Side-chain replacements in a minibinder for a MarR family regulator

The target is a MarR family transcriptional regulator from Methanomicrobia.

Target sequence: MNEKGPYHCPVEAALAVIGGKWKALIIWQLKGGTLRFTQLTERLPMVSPRMLTKQLRELEDDGVISRKIYPEVPPRVEYSLTALGTSVIPVLESLCAWGSEYLLHNGCPLPEKNCQGESST

Starting binder sequence: MSAWDLLTELYTLREAGMGNSEDLDNLIYLLDGYAEGDFSDPDGREAYENVKANLDKYKAFIRENFSSVSEEDRNEMYAIIEEAIARFEQ

Modelled complex:
Amino acid sequence: MNEKGPYHCPVEAALAVIGGKWKALIIWQLKGGTLRFTQLTERLPMVSPRMLTKQLRELEDDGVISRKIYPEVPPRVEYSLTALGTSVIPVLESLCAWGSEYLLHNGCPLPEKNCQGESST
Amino acid sequence: MSAWDLLTELYTLREAGMGNSEDLDNLIYLLDGYAEGDFSDPDGREAYENVKANLDKYKAFIRENFSSVSEEDRNEMYAIIEEAIARFEQ
Repeated sequence: MNEKGPYHCPVEAALAVIGGKWKALIIWQLKGGTLRFTQLTERLPMVSPRMLTKQLRELEDDGVISRKIYPEVPPRVEYSLTALGTSVIPVLESLCAWGSEYLLHNGCPLPEKNCQGESST
Repeated sequence: MSAWDLLTELYTLREAGMGNSEDLDNLIYLLDGYAEGDFSDPDGREAYENVKANLDKYKAFIRENFSSVSEEDRNEMYAIIEEAIARFEQ
């Protein structure tokens, strides 16, 4: 089974798992705890439900998030970070700090949201 | 209620493994095409033909799988499905 390589550098493995268009933002949204699918769509309104579902399945397949189904009608589906997923948060914090410095150094406006305790709203 | 809201609910059913899977897939393909403005996608076209031809069945699907929401909310879901059909006919 060649699911994860070969890689030339461990950074490639990290990017294979958390890279992509929306995965880092999804992981970031789950930092504060469990969210319903509908709450994720509300927090990431730029992401279509189709794309969100695809990203969530890939993150689940990679062991970064877990899914919990409550079989009411209609069902409630919840997502949480796994222990592996939680370990990614400091990595994302470092990326955010680096990106903020990069934007400031290049005279670019910072995003309205910030990473220092004032995460997405 | 938007098409994205209804899609959100339909994808939630799919993730939970609930509802008739063929009916669910047809509604999802129809509404994905509608929401993205892509009326030429073969999967969306096929779903459109099926949903149009069997509209009462798909309304029953909504009643069965969203029985706990208000009648007003279900009527909005029907209207979105009907609007999607109308857009594919254009």

Every structure and outcome here is computed, and none has been tested by experiment.

The mutant A16L enlarges an alanine in the binder's first helix that rests against Pro75, in a target loop. Does it make for a weaker binder? Yes, a much weaker one is predicted. The model can no longer place the binder reliably, which suggests that there is too little room beside Pro75 for leucine's branched side chain.

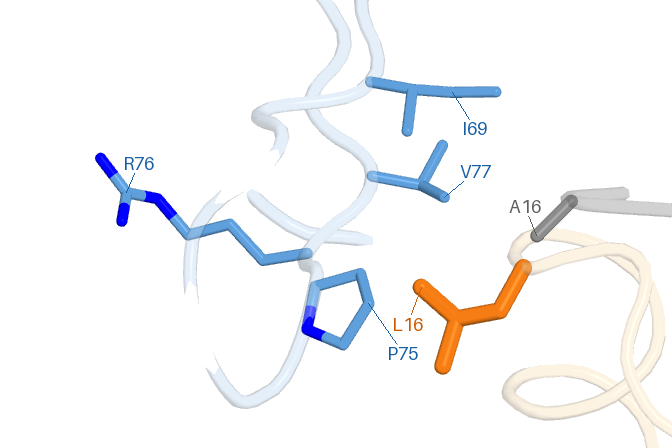
A16L is shown near target Ile69, Pro75, Arg76 and Val77, with the old side chain gray, the new one orange and the target's residues blue. Here and below, any dashes link polar atoms that lie close in one sampled model; the text counts only contacts that most of the models share.

E9Q/F66A replaces the binder's Glu9, which grazes target Thr38, and its loop residue Phe66, which lies against target Pro74. Does affinity improve? No, predicted affinity drops. Neither new residue keeps a lasting contact, and binder Ser68 loses its hydrogen bond to the backbone of target Val73, although binder Trp4 picks up target Met46. Aromatic rings sit well against proline, so losing Phe66 is a plausible cause, but the two replacements are not separated.

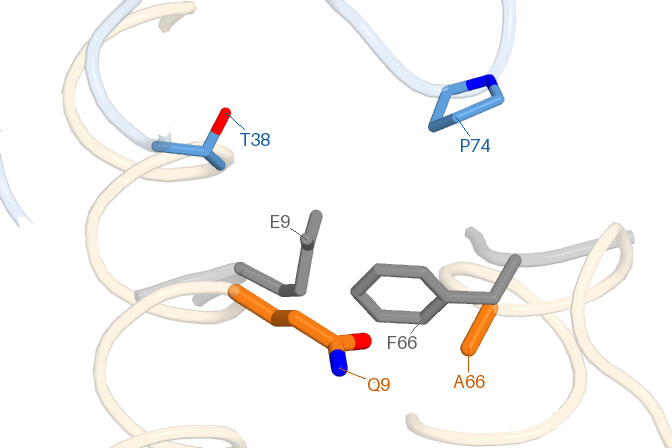
F66A and E9Q are shown with target Thr38 and Pro74.

E15A/M18K changes a well-connected residue of the first helix. Binder Glu15 forms salt bridges with target Arg57 and Arg67, makes a backbone hydrogen bond with Arg67, and touches Thr53 and Val77. Binder Met18, in the following loop, touches target Pro75. Does the pair reduce affinity? Yes, sharply, by prediction, and no dependable binding mode remains. Alanine cannot pair with the arginines, while lysine brings charge to a nonpolar contact; either could be responsible.

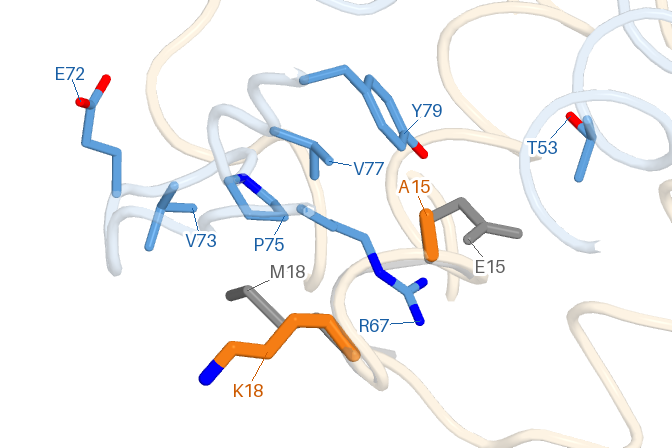
E15A and M18K are shown with target Thr53, Arg67, Pro75, Val77 and Tyr79.

L7Y/A16Y puts tyrosines in the first helix, where Leu7 meets target Pro49 and Ala16 meets target Pro75. Would that help or hurt? It is expected to hurt badly, leaving the complex uncertain. Since leucine alone is already unfavorable at position 16, crowding there is a reasonable guess, and we learn little about position 7.

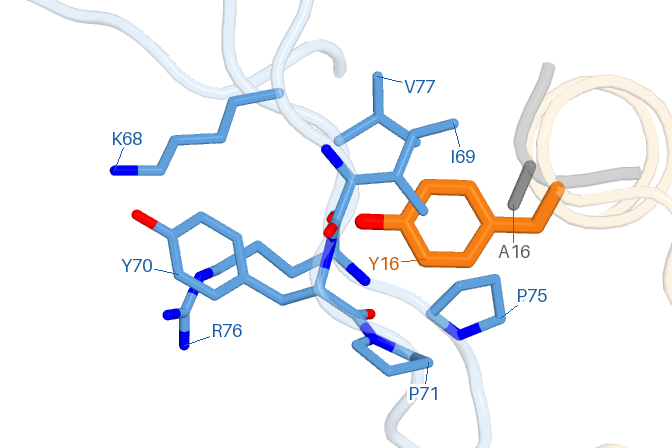
A16Y, laid onto the earlier design's pose, is shown with target Ile69, Tyr70, Pro71, Pro75 and Val77.

T8F/L13F brings two rings into the same helix. Binder Thr8 sits against Phe37, Thr38 and Thr41 of a target helix, and binder Leu13 against target Pro75. Is affinity expected to increase? No, a decrease is expected, and the binder's placement becomes doubtful. One or both rings may be too bulky for surfaces that already meet closely.

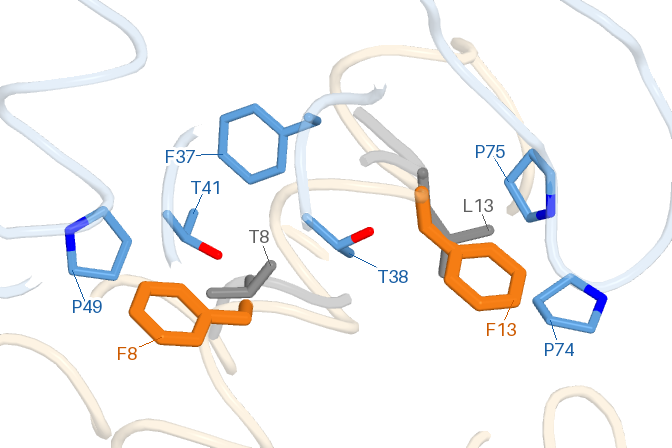
T8F and L13F are shown with target Phe37, Thr38, Thr41, Pro49, Pro74 and Pro75.

T8Y/E36W replaces the same threonine along with Glu36, in the binder's second helix, which just reaches target Arg50. Relative to the running best, would binding rise or fall? It is predicted to fall a long way, with no trustworthy arrangement of the chains. A ring at position 8 may again be hard to fit, though removing a negative charge near Arg50 could also matter.

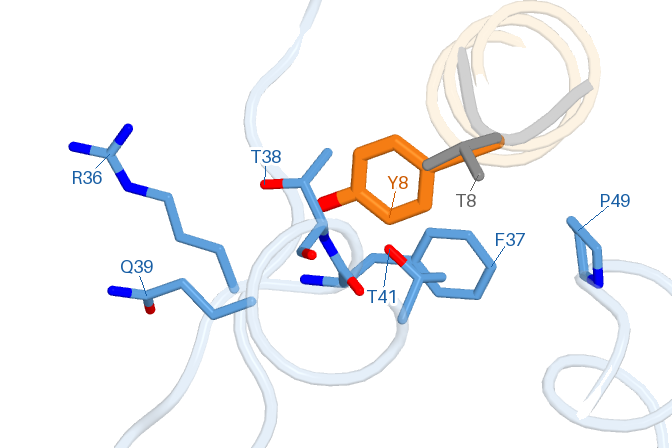
T8Y, laid onto the earlier design's pose, is shown with target Arg36, Phe37, Thr38, Gln39, Thr41 and Pro49.

L7F/E15A alters the binder leucine that touches target Pro49 and the glutamate that pairs with target Arg57 and Arg67. Is this a weaker binder? Yes, far weaker in the model, which finds no convincing way to dock it. Both mutants carrying E15A fare very poorly, pointing toward the lost salt bridges, although each carries a second replacement too.

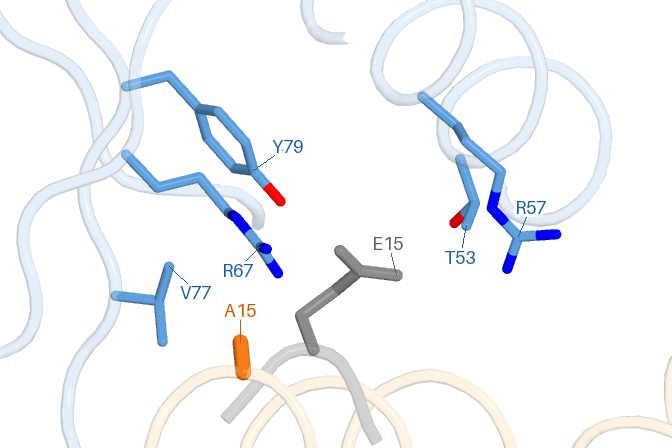
E15A is shown with target Thr53, Arg57, Arg67, Val77 and Tyr79.

T12Q/N65I lengthens binder Thr12, which touches target Pro75, and makes a nonpolar residue of Asn65, in the fourth helix, which brushes target Val73 and Pro74. Does affinity improve? No, computed affinity drops, and the binder's position is unresolved. Glutamine may fit less neatly than compact threonine, but without reliable contacts we cannot assign the loss.

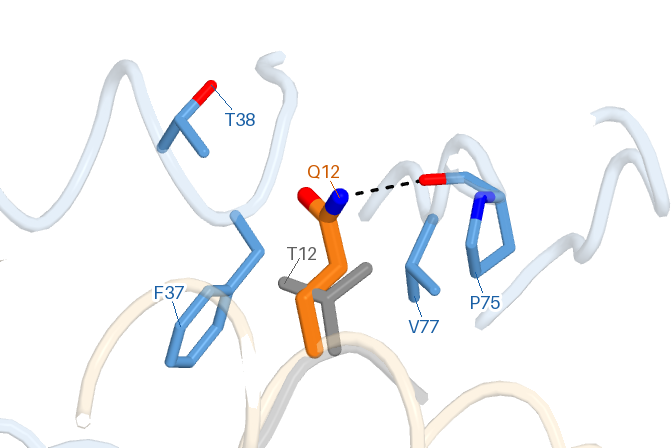
T12Q is shown with target Phe37, Thr38, Pro75 and Val77.

L13N swaps the binder leucine lying against target Pro75 for a polar residue of similar size. Does it reduce affinity? Yes, the predicted reduction is large, and no well-defined complex emerges. Proline's ring offers an amide no hydrogen-bond partner, and asparagine is less suited to a helix, so leucine probably serves both the contact and the fold.

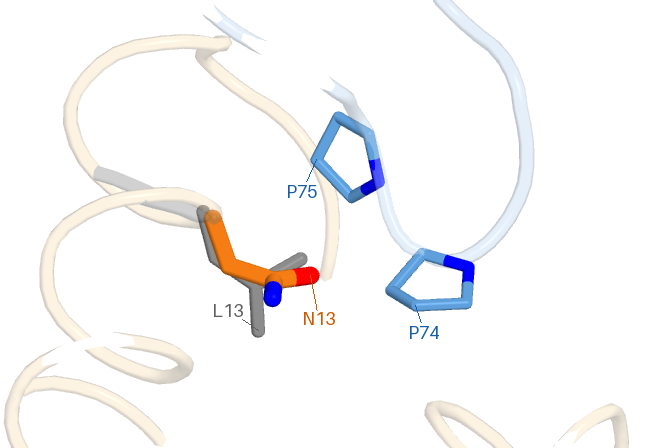
L13N is shown with target Pro74 and Pro75.

R14K/I80V changes Arg14, in the binder's first helix, which only skims target Arg57, and Ile80, in the fifth helix, which has no regular target contact. Would it help or hurt? It is predicted to help, and this mutant becomes the running best, carrying both replacements forward. Lys14 still holds a positive charge near Arg57, and Val80 stays out of the interface, so the contacts do not explain the gain.

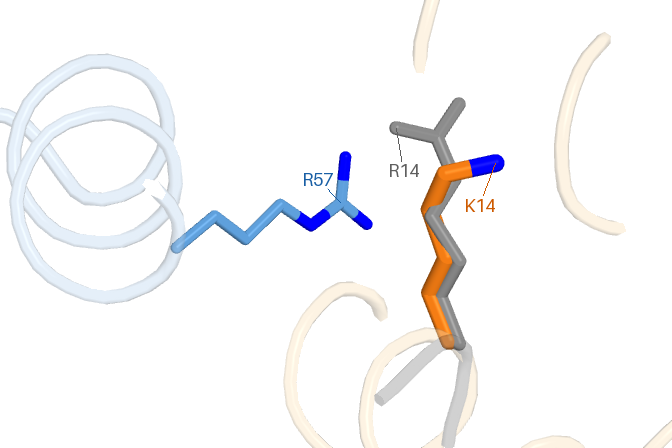
R14K is shown with target Arg57.

W4E/T8L acts near the start of the first helix. In the running best, Trp4 covers target Met46, Val47, Ser48 and Pro49, while Thr8 meets target Phe37, Thr38 and Thr41. Is an increase in affinity expected? No, a large decrease is. Leu8 keeps the threonine's partners, but Glu4 holds on to nothing. Binder Leu7 also lets go of target Pro49 and binder Asp32 of target Arg50, though binder Glu15 gains target Phe37. The abandoned loop makes W4E the likelier cause, without clearing T8L.

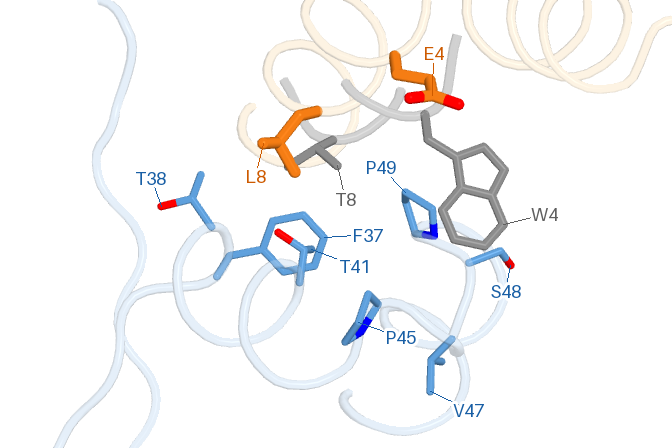
T8L and W4E are shown with target Phe37, Thr38, Thr41, Pro45, Val47, Ser48 and Pro49.

L6V/M18A shortens Leu6, a first-helix residue with no persistent target contact, and Met18, which now touches target Pro71 and Pro75. Would binding rise or fall relative to the running best? It is predicted to rise, and both replacements join the running best. Val6 stays clear of the target, Ala18 keeps only Pro75, and binder Thr12 loses its contact with that proline. A long side chain seems unnecessary at position 18, but these lost contacts do not account for the improvement.

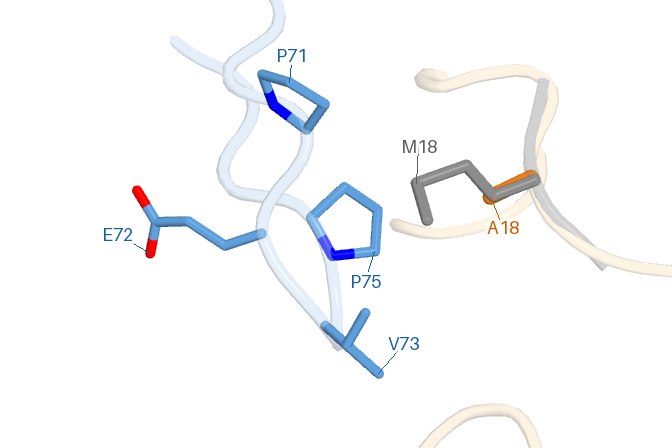
M18A is shown with target Pro71, Glu72, Val73 and Pro75.

W4R exchanges the binder tryptophan spread across target Met46 through Pro49 for arginine. Does that make a weaker binder? No, a stronger one is predicted, and it becomes the running best. Arg4 hydrogen-bonds to the backbone of target Thr41, Leu44, Pro45 and Val47, while lying against Pro45 and Pro49. The likely reason is that backbone carbonyls, where a target helix gives way to a loop, welcome arginine's positive, hydrogen-donating tip. Tryptophan mainly covers this patch, and glutamate would be repelled by those oxygens.

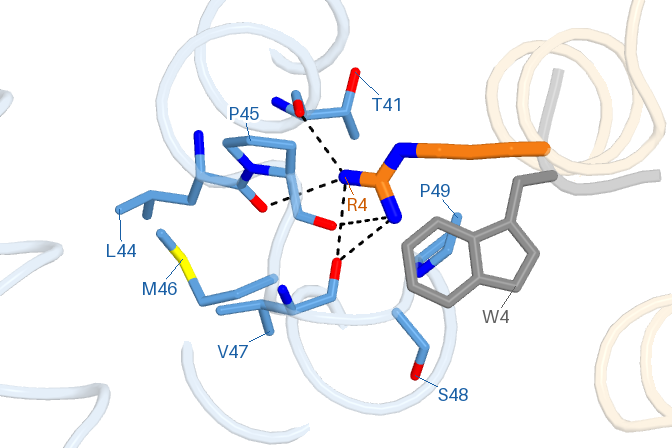
W4R is shown with target Thr41, Leu44, Pro45, Met46, Val47, Ser48 and Pro49.

R63K replaces an arginine in the binder's fourth helix that has no sustained contact with the target. Does affinity improve? No, predicted affinity holds about steady, and the replacement is not kept. Lysine preserves the charge and likewise stays out of contact, so presumably the target feels little difference.

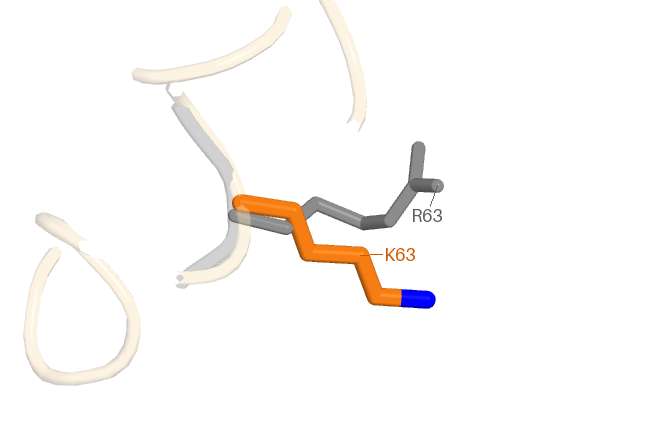
R63K is shown, with no target residue close enough to be drawn.

V69F enlarges a binder loop residue that lightly touches target Pro74. Does it reduce affinity? No, it leaves computed affinity about as it is, and the running best keeps valine. Phe69 does settle against Pro74, and binder Glu15 gains target Phe37. Perhaps another ring adds little where binder Phe66 already meets the proline.

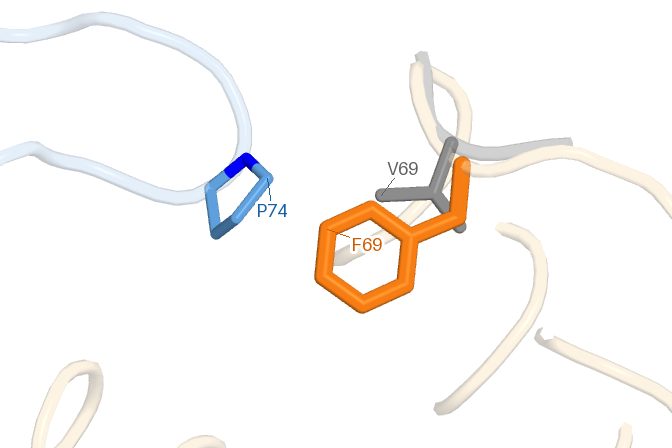
V69F is shown with target Pro74.

E15D/S68A shortens binder Glu15, which pairs with target Arg57 and Arg67 and now also hydrogen-bonds to Tyr79. It also removes the hydroxyl from binder Ser68, which bonds to the backbone of target Val73. Would this help or hurt? It is predicted to hurt greatly, so neither replacement is kept. Asp15 retains the Tyr79 bond, the backbone bond with Arg67 and the Val77 contact, but loses the salt bridges and Thr53. Ala68 merely grazes Val73. Aspartate apparently has the charge without the reach, though the serine's lost bond may share the blame.

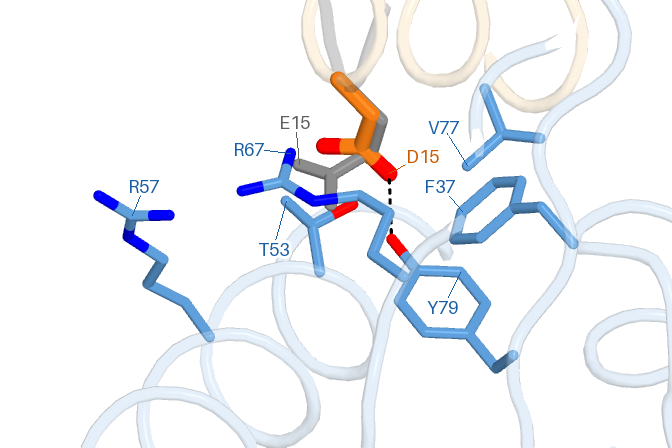
E15D is shown with target Phe37, Thr53, Arg57, Arg67, Val77 and Tyr79.

The best design overall is the W4R mutant, carrying W4R/L6V/R14K/M18A/I80V. Its modelled interface is confidently defined, and it is predicted to bind far better than the starting design.

Final binder sequence: MSARDVLTELYTLKEAGAGNSEDLDNLIYLLDGYAEGDFSDPDGREAYENVKANLDKYKAFIRENFSSVSEEDRNEMYAVIEEAIARFEQ

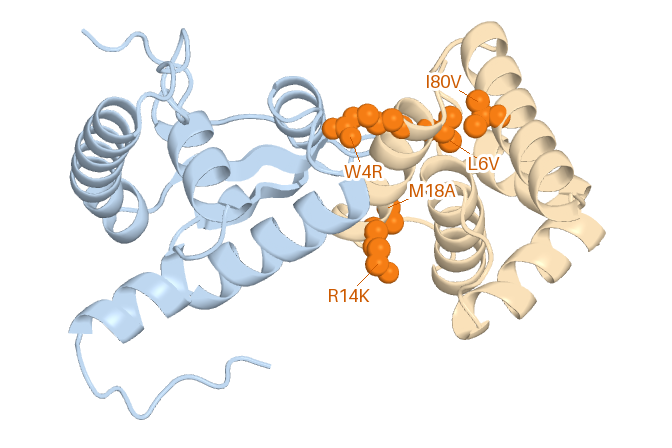
The final complex is shown with the target pale blue, the binder pale orange and the side chains that differ from the start as orange spheres.

What, then, does this target want? The predictions favor a binder whose first helix carries most of the interface. Position 4 does best with arginine, donating hydrogen bonds to the target backbone from Thr41 to Val47. Position 15 favors glutamate, long enough to reach target Arg57 and Arg67. Between them, binder Leu7 and Thr8 fit against target Pro49 and Phe37, and the untested Tyr11 spans target Phe37, Pro49, Arg50 and Thr53.

Around target Pro75, the predictions favor modest nonpolar side chains: leucine at binder position 13 and alanine at 16, with alanine sufficient at 18. Support comes from binder Thr12 on target Val77, Phe66 on Pro74, Ser68 bonded to the Val73 backbone, and Asp32 and Glu36 beside Arg50.

The clearest things to avoid are bulk at position 16 and a polar residue such as asparagine at 13. Paired replacements also caution against a shorter side chain at 15, an acid at 4, rings at 7, 8 or 13, and trimming 66 or 68. Extra contact alone does not guarantee better predicted binding.